Mutational analysis of a minibinder against a Lysinibacillus SAM-dependent methyltransferase

The target is a SAM-dependent methyltransferase from Lysinibacillus, or possibly one domain of it.

Target sequence: MSIWSDQASPPLYVYGTEANRFITSSVQYLPKQAKIAAYAENEGANAVFLAKLGHQVTVYDSTSYGLAKVQLLARMNGVSIVTKRVELIEYELPQENYDGAIMVFGHFKHKFQLVVLDKIMNSIKLNGVFMFEVYEYAQLLYNTGGPNDMAYLYNAEDILRWARRYKLKHYFTGEIEQHEASFQKNTRRVIQVIVEK

Starting binder sequence: MKVTFPPGVKEEDVKEMLKKAGLKNVKVGKDKDGNVYAEVDDDDEEFDINLNKLTDKEFELFQLFLMLLHEEMKKKR

Modelled complex:
Amino acid sequence: MSIWSDQASPPLYVYGTEANRFITSSVQYLPKQAKIAAYAENEGANAVFLAKLGHQVTVYDSTSYGLAKVQLLARMNGVSIVTKRVELIEYELPQENYDGAIMVFGHFKHKFQLVVLDKIMNSIKLNGVFMFEVYEYAQLLYNTGGPNDMAYLYNAEDILRWARRYKLKHYFTGEIEQHEASFQKNTRRVIQVIVEK
Amino acid sequence: MKVTFPPGVKEEDVKEMLKKAGLKNVKVGKDKDGNVYAEVDDDDEEFDINLNKLTDKEFELFQLFLMLLHEEMKKKR
Repeated sequence: MSIWSDQASPPLYVYGTEANRFITSSVQYLPKQAKIAAYAENEGANAVFLAKLGHQVTVYDSTSYGLAKVQLLARMNGVSIVTKRVELIEYELPQENYDGAIMVFGHFKHKFQLVVLDKIMNSIKLNGVFMFEVYEYAQLLYNTGGPNDMAYLYNAEDILRWARRYKLKHYFTGEIEQHEASFQKNTRRVIQVIVEK
Repeated sequence: MKVTFPPGVKEEDVKEMLKKAGLKNVKVGKDKDGNVYAEVDDDDEEFDINLNKLTDKEFELFQLFLMLLHEEMKKKR
């Protein structure tokens, strides 16, 4: 018998095993059966969701532990996911290799944020889509998750200015409610972006 | 980081599970009390992790391994 059930999140998944609501509500922006990169995806819930829809998913994360959790979740869900351990700040990503990309709560120091976003855009093909959600500066006041250091949070105006360099499909900043493994509602301050190259 | 398996877990089972899963930088041994341990080093390059070849028993052992890592990581903030 398994050490956990299908209905409960395994204890090691801090944010549960369900995909992020922004990603699940935005799948229409992705081509069908696409080659997708998931950046800073250390538990794998979003990657597994996309793989179950038929996408070919590669996960990039900086820790062996995070990638092991991704592979465990993939096996539990009967899907295959390629994992690569990288430090995105330093690693040279394949150029124009993916049909789309996601990043859910990938947080980097302010001086590296736009460099990482640019690097991700370079990894997708012309007309490819990048969808991401990150914590905005005001999240520091909410104590509902994310970095406790403003240096790792995102400035909404900087992100909007960056996003307007591409075909901007979606931009939102404000409060959202997110269900966690505890099934309690948590209010969060986020920036959500969808751009097309 | 080092995790210790509960009594009754065999060293050869842990070694085989980790080898089949593709984890290259995990050292396995026994401590002075005879308990099996695994020492994880996080300075690897790309991992080729693949769990598809694990038997159900090996998969459950892998789940236990990740749970032990999880508990150890909670001690390190």

Nothing here is measured, and all structures and effects on binding are computed predictions.

Design 1. If L69I and M73L are introduced into the binder's second helix, the predicted verdict for binding is improvement. Both positions pack against target Y65 before and after, while binder L51 loses its packing on target R75. The new branched side chains may fit the aromatic ring better, but the contacts do not explain the gain or assign it to either mutation. Both are carried forward, and this design becomes the reference.

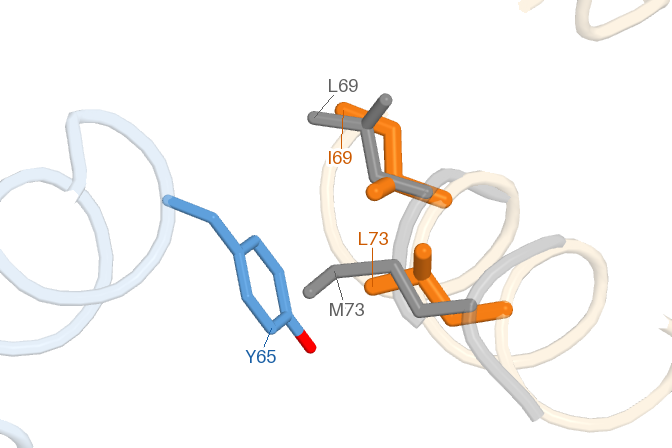
Binder mutations L69I and M73L beside target Y65, with old side chains in gray, new ones in orange and target residues in blue. The close-ups each come from a single predicted structure, whose polar contacts are dashed; only those that persist from model to model count as bonds in the text.

Design 2. The expectation for N52K, in a binder loop, is that binding stays about the same. N52 only grazes target R75 and S80, whereas the longer lysine forms a hydrogen bond with S80. Such a bond may be worth little when it competes with water and restrains a flexible side chain. The reference keeps N52.

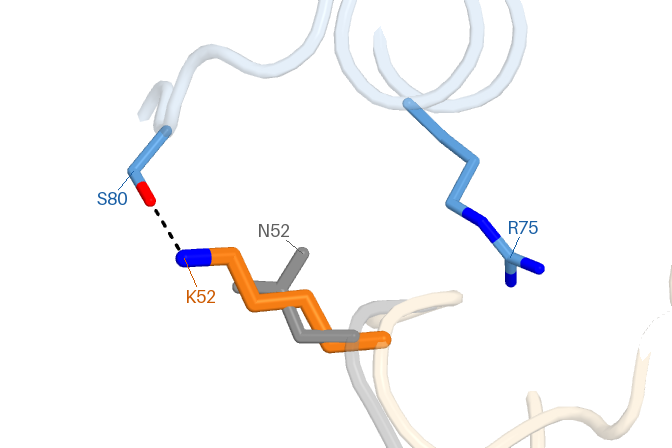
Binder mutation N52K with target R75 and S80.

Design 3. When it comes to the loop mutations D43N and L54F, predicted binding gets worse. Binder D43 makes a backbone hydrogen bond with target R85, but the neutral asparagine has no lasting contact. Binder L54 makes a backbone hydrogen bond with target R75, which the bulkier phenylalanine only brushes, and the salt bridge from binder D56 to R75 also disappears. Looser attachment to these arginines plausibly accounts for the decline, although the two mutations cannot be separated. Neither is kept.

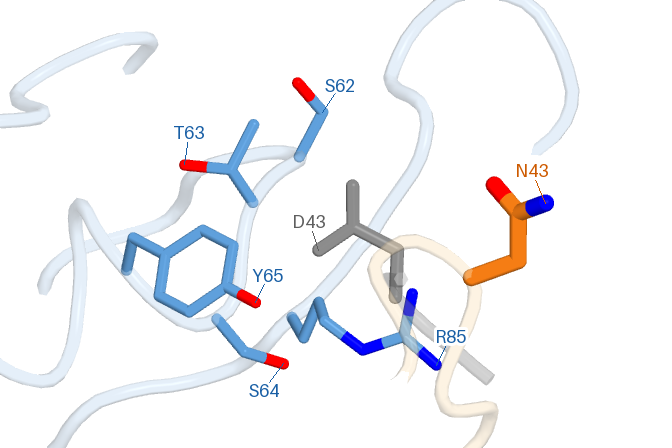
Binder mutation D43N with target S62, T63, S64, Y65 and R85.

Design 4. Introducing I49Y in the binder loop is predicted to lower binding. I49 packs on target A68 and Q71 and makes a backbone hydrogen bond with Q71. Tyrosine preserves these interactions, adds packing on target S64 and L67, and hydrogen bonds to the S64 backbone. Elsewhere, binder M67 loses contact with target P11. The large ring may shift the binder enough to outweigh its local gains, so added contacts need not mean a better fit. I49 stays.

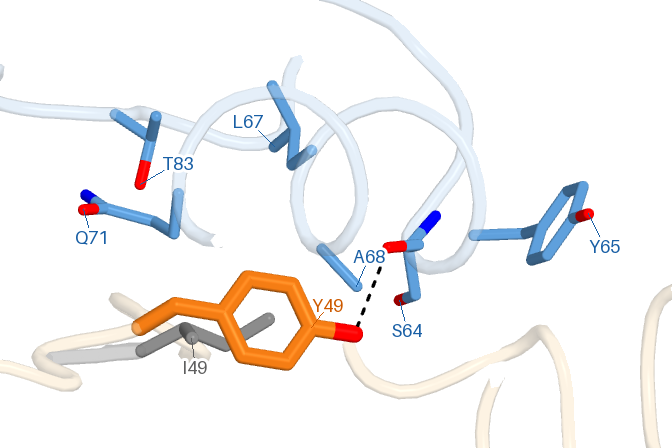
Binder mutation I49Y with target S64, Y65, L67, A68, Q71 and T83.

Design 5. What the loop mutations N50D and L54P do to computed binding is weaken it greatly. In the reference, binder N50 has no persistent target contact, and the backbone of L54 hydrogen bonds with target R75. The mutant cannot be placed reliably on the target, so its contacts are unknown. Proline lacks an amide hydrogen and restricts the backbone, which could distort this loop, but the added charge at position 50 may also contribute. Both mutations are dropped.

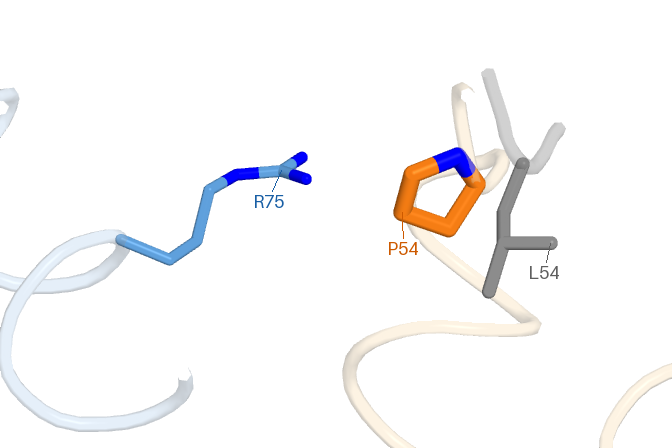
Binder mutation L54P with target R75.

Design 6. If D43G is introduced into the binder loop, the predicted verdict is essentially no change. The backbone hydrogen bond from D43 to target R85 gives way to a marginal contact. The aspartate therefore appears dispensable in this reference, which points toward L54F, or toward asparagine in particular, as the difficulty in design 3. The reference retains D43.

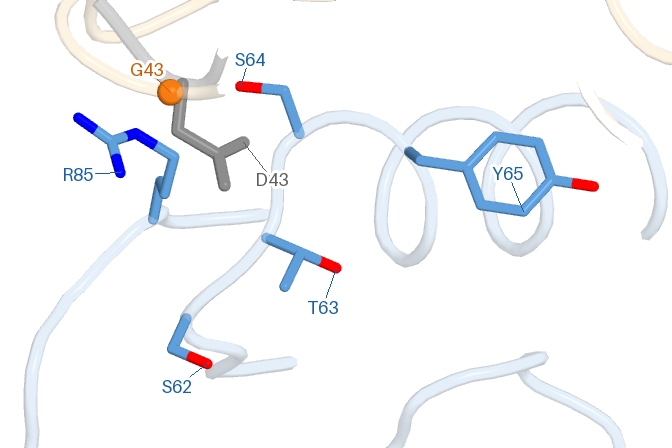
Binder mutation D43G with target S62, T63, S64, Y65 and R85.

Design 7. The expectation for Q63Y and L66S, both in the binder's second helix, is much weaker binding. Q63 rests on target W4 and L72, and L66 sits among target L12, Y65, A68, K69 and L72. No dependable bound arrangement emerges for the mutant. A small polar serine would leave the largely nonpolar site around position 66 unfilled, and tyrosine may crowd position 63. Either could be responsible, and neither is adopted.

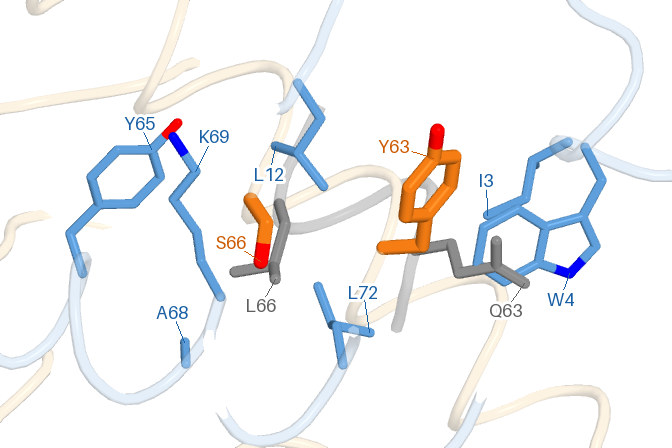
Binder mutations Q63Y and L66S with target I3, W4, L12, Y65, A68, K69 and L72.

Design 8. When it comes to L51H in the binder loop, predicted binding gets far worse. L51 packs against target Q71 and L72, and its backbone hydrogen bonds with target R75. With histidine, the binder's position becomes uncertain. This single mutation suggests that the site needs an aliphatic side chain and accommodates a flat, polar ring poorly. L51 is retained.

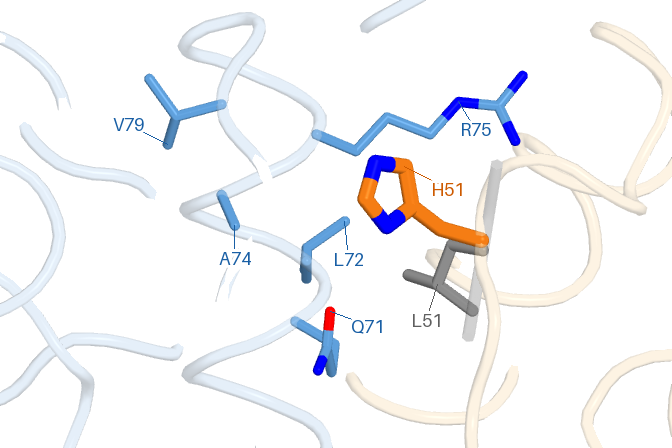
Binder mutation L51H with target Q71, L72, A74, R75 and V79.

Design 9. Introducing F59Y and E60L in the second helix is predicted to lower binding sharply. Binder F59 lies against target L72, R75 and M76, while E60 makes only glancing contact with target W4. The mutant yields no trustworthy complex. The tyrosine hydroxyl may be buried without a partner, or leucine may remove a useful surface charge, and the pair does not distinguish these possibilities. The reference is unchanged.

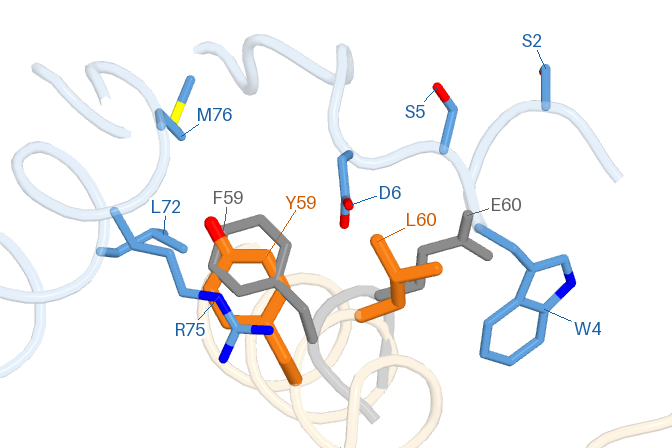
Binder mutations F59Y and E60L with target S2, W4, S5, D6, L72, R75 and M76.

Design 10. What F62T and L73A, also in the second helix, do to modelled binding is weaken it severely. Binder F62 is only lightly in touch with target A68 and L72, and L73 packs on target Y65. The mutant's placement is unresolved. Both mutations remove nonpolar bulk: alanine would cover less of Y65, and threonine may deprive the binder of internal packing that supports the helix. Both are discarded.

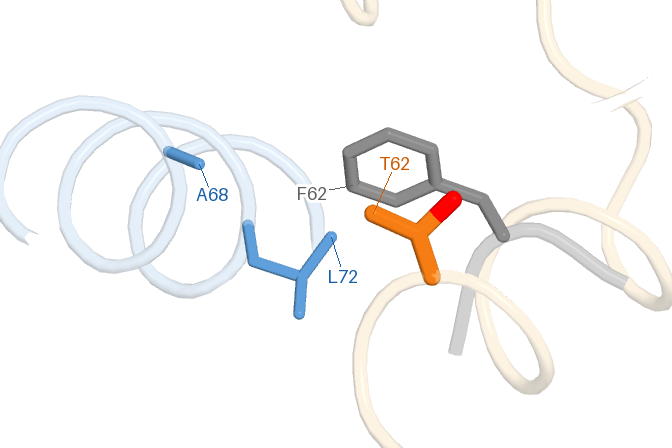
Binder mutation F62T with target A68 and L72.

Design 11. If D56E and L66V are introduced into the second helix, the predicted verdict is little or no change. Glutamate preserves the salt bridge from position 56 to target R75. The shorter valine loses target L12 and only skims Y65, A68, K69 and L72, against which leucine packs. Binder H70 gains a hydrogen bond to target Y65, while binder L51 loses its packing on target L72. A smaller nonpolar residue thus seems tolerable at position 66 here, perhaps with compensation elsewhere. Neither mutation is carried forward.

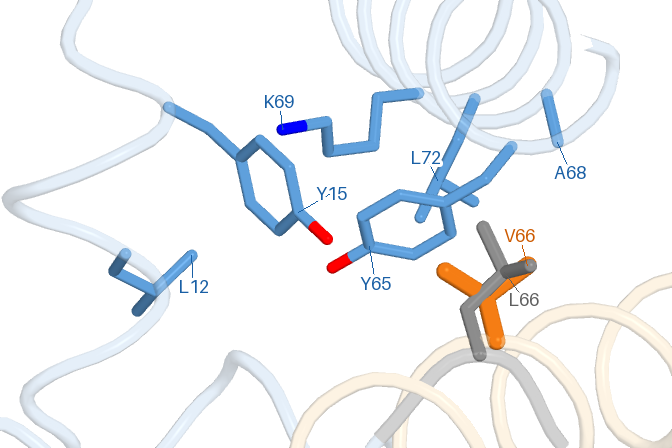
Binder mutation L66V with target L12, Y15, Y65, A68, K69 and L72.

Design 12. The expectation for V40L, in the binder's third strand, and F47I, in the following loop, is much stronger binding. V40 has no stable contact, but the longer leucine reaches target Y65. F47 packs on target S64, and isoleucine packs on both S64 and R85. Binder N25 gains a hydrogen bond to target S64, and binder D42 gains packing on target T63 and a hydrogen bond to the S64 backbone. The salt bridge between binder D56 and target R75 is lost. Together, the mutations appear to seat this side of the binder more closely, although their separate shares are unknown. This design becomes the reference.

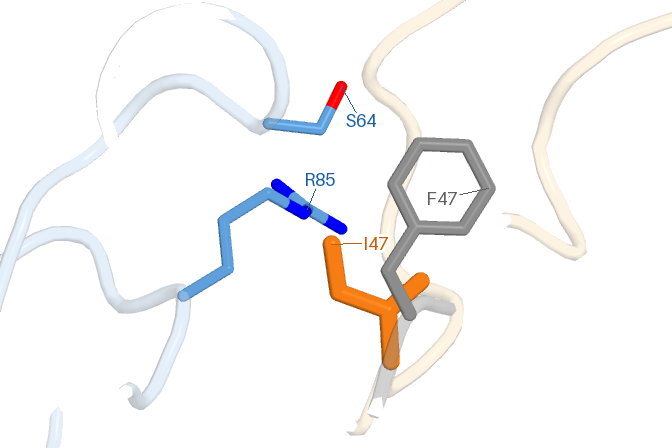
Binder mutation F47I with target S64 and R85.

Design 13. When it comes to L66M and I69F in the second helix, predicted binding gets worse. Methionine still packs on target Y65, A68, K69 and L72 but lacks the backbone hydrogen bond that L66 makes with Y65. Phenylalanine, like I69, contacts Y65. Binder L54 and D56 regain their bonds to target R75, and binder E60 bonds to the backbone of target M1. However, binder N25, L40 and D42 lose their respective contacts with target S64, Y65 and T63. The new side chains may tilt the binder away from the patch improved in design 12. Neither is kept.

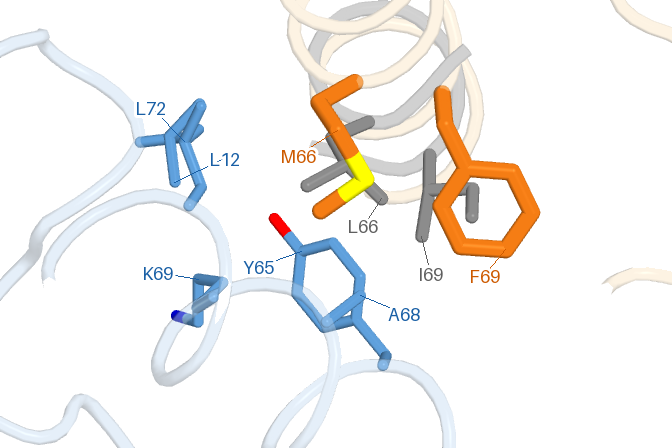
Binder mutations L66M and I69F with target L12, Y65, A68, K69 and L72.

Design 14. Introducing N25R in a binder loop and L66T in the second helix is predicted to lower binding substantially. In the reference, N25 hydrogen bonds with target S64, and L66 packs on target Y65, A68, K69 and L72. The mutant has no well-defined binding position. Threonine resembles the valine of design 11 in shape, so its hydroxyl may be the liability, but a long, charged arginine could equally disrupt the fit near S64. The reference stands.

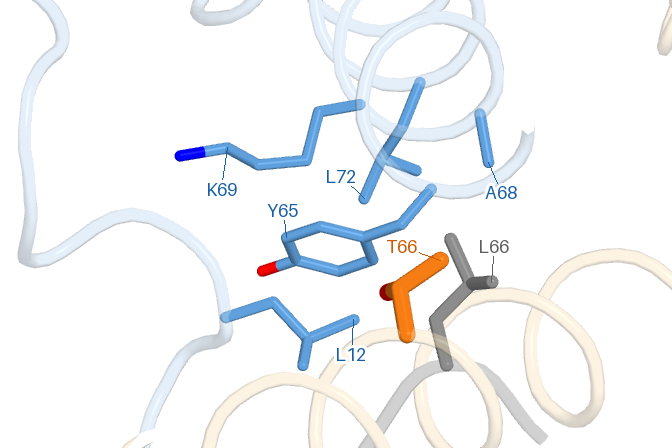
Binder mutation L66T with target L12, Y65, A68, K69 and L72.

Design 15. What Q63V, in the second helix, does to computed binding is strengthen it. Q63 packs only on target L72 in this reference, whereas valine also engages target W4 and P10. Binder D56 gains a hydrogen bond to the backbone of target M1, and binder F59 and E60 come to rest on target S2. A compact nonpolar side chain probably suits these hydrophobic neighbors better than an amide and lets the target's N-terminal segment lie along the helix. Q63V joins the reference.

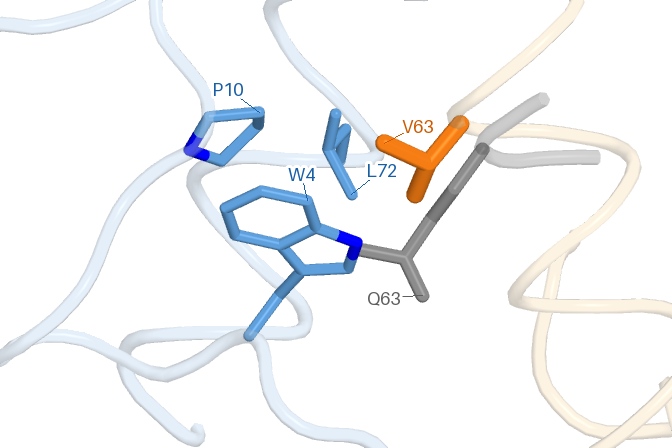
Binder mutation Q63V with target W4, P10 and L72.

Design 16. If the loop mutations D42N and D44E are introduced, the predicted verdict is severe impairment. Binder D42 packs on target T63 and R85, hydrogen bonds with the side chain and backbone of S64, and forms a salt bridge with R85. Asparagine retains only a faint contact with R85. Position 44 scarcely meets R85 as either aspartate or glutamate. The contacts of binder N25 with target S64 and binder L40 with target Y65 also vanish. Loss of the D42 carboxylate is the likelier cause, though it is not tested alone. Both mutations are dropped.

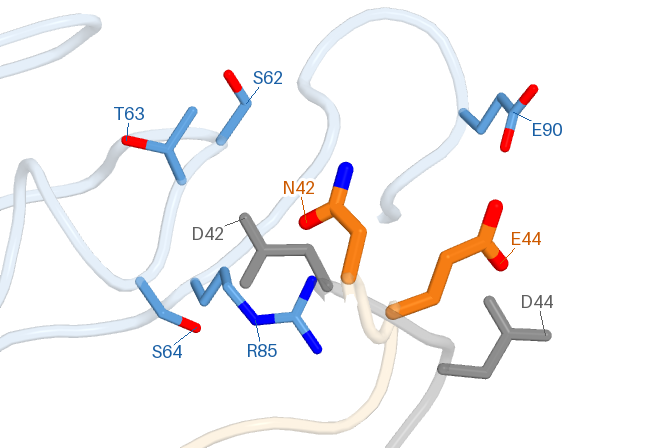
Binder mutations D42N and D44E with target S62, T63, S64, R85 and E90.

Design 17. The expectation for L66I and I69Q in the second helix is far weaker binding. Isoleucine at position 66 packs on target L12 and Y65, giving up leucine's contacts with A68, K69 and L72 and its backbone hydrogen bond with Y65. Glutamine still meets Y65 but offers a more polar surface than I69. Binder D56, F59 and V63 lose their respective contacts with target M1, S2 and P10, suggesting that the helix shifts. Because branched valine is tolerated in design 11, branching at position 66 is an incomplete explanation. Neither mutation is retained.

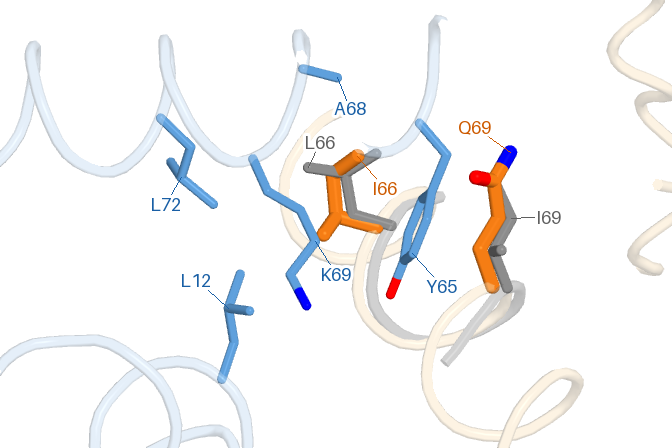
Binder mutations L66I and I69Q with target L12, Y65, A68, K69 and L72.

Design 18. When it comes to the loop mutations D42G and D43L, predicted binding gets much worse. Glycine keeps none of the interactions of D42 with target T63, S64 and R85. D43 has a salt bridge and a backbone hydrogen bond with R85, whereas leucine packs on S64 and bonds to it through the backbone. Binder N25, L40 and F62 lose their respective contacts with target S64, Y65 and A68. With design 16, this supports D42 as an anchor, although the charge of D43 may also matter in this reference. Neither mutation is kept.

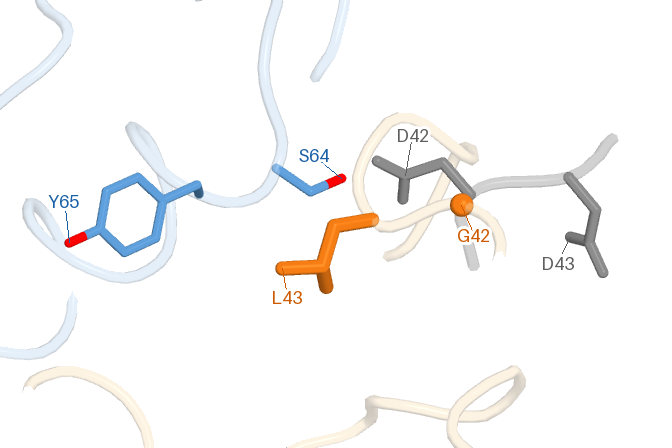
Binder mutations D42G and D43L with target S64 and Y65, with the old binder superposed on the new pose.

The best design overall is design 15, which carries V40L, F47I, Q63V, L69I and M73L. It is predicted to bind far better than the starting binder, and its interface is modelled with confidence.

Final binder sequence: MKVTFPPGVKEEDVKEMLKKAGLKNVKVGKDKDGNVYAELDDDDEEIDINLNKLTDKEFELFVLFLMLIHEELKKKR

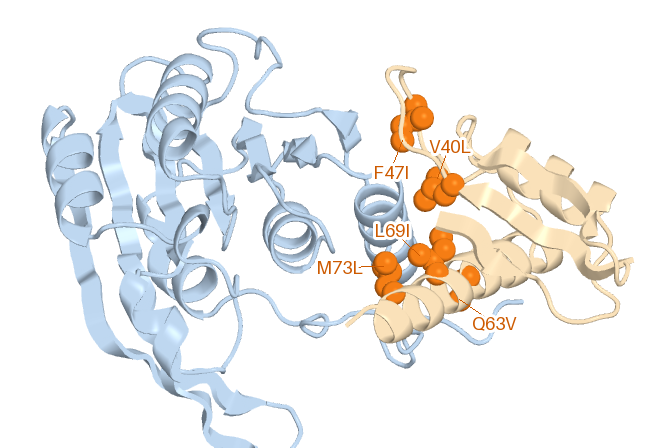
The whole final complex, with the target in pale blue, the binder in pale orange and side chains that differ from the start as orange spheres.

The predictions favor a binder that covers the target helix around Y65, A68 and L72 with well-fitted nonpolar side chains. Binder L40, I69 and L73 pack on Y65, while binder I49, L51, F59, F62 and L66 cover the stretch from A68 to R75. A small hydrophobic residue is favored at binder position 63, facing target W4, P10 and L72. At the polar patch formed by target T63, S64 and R85, the preferred arrangement is aspartate at binder position 42, supported by N25, D43 and I47. The salt bridge from binder D56 to target R75 appears expendable.

The clearest changes to avoid are tyrosine at binder position 49 and histidine at position 51, each unfavorable on its own. Paired mutations also argue, less directly, against removing the charge at position 42, placing polar residues at 66 or 69, replacing L54 with proline or phenylalanine, and altering F59 or shrinking F62 and L73.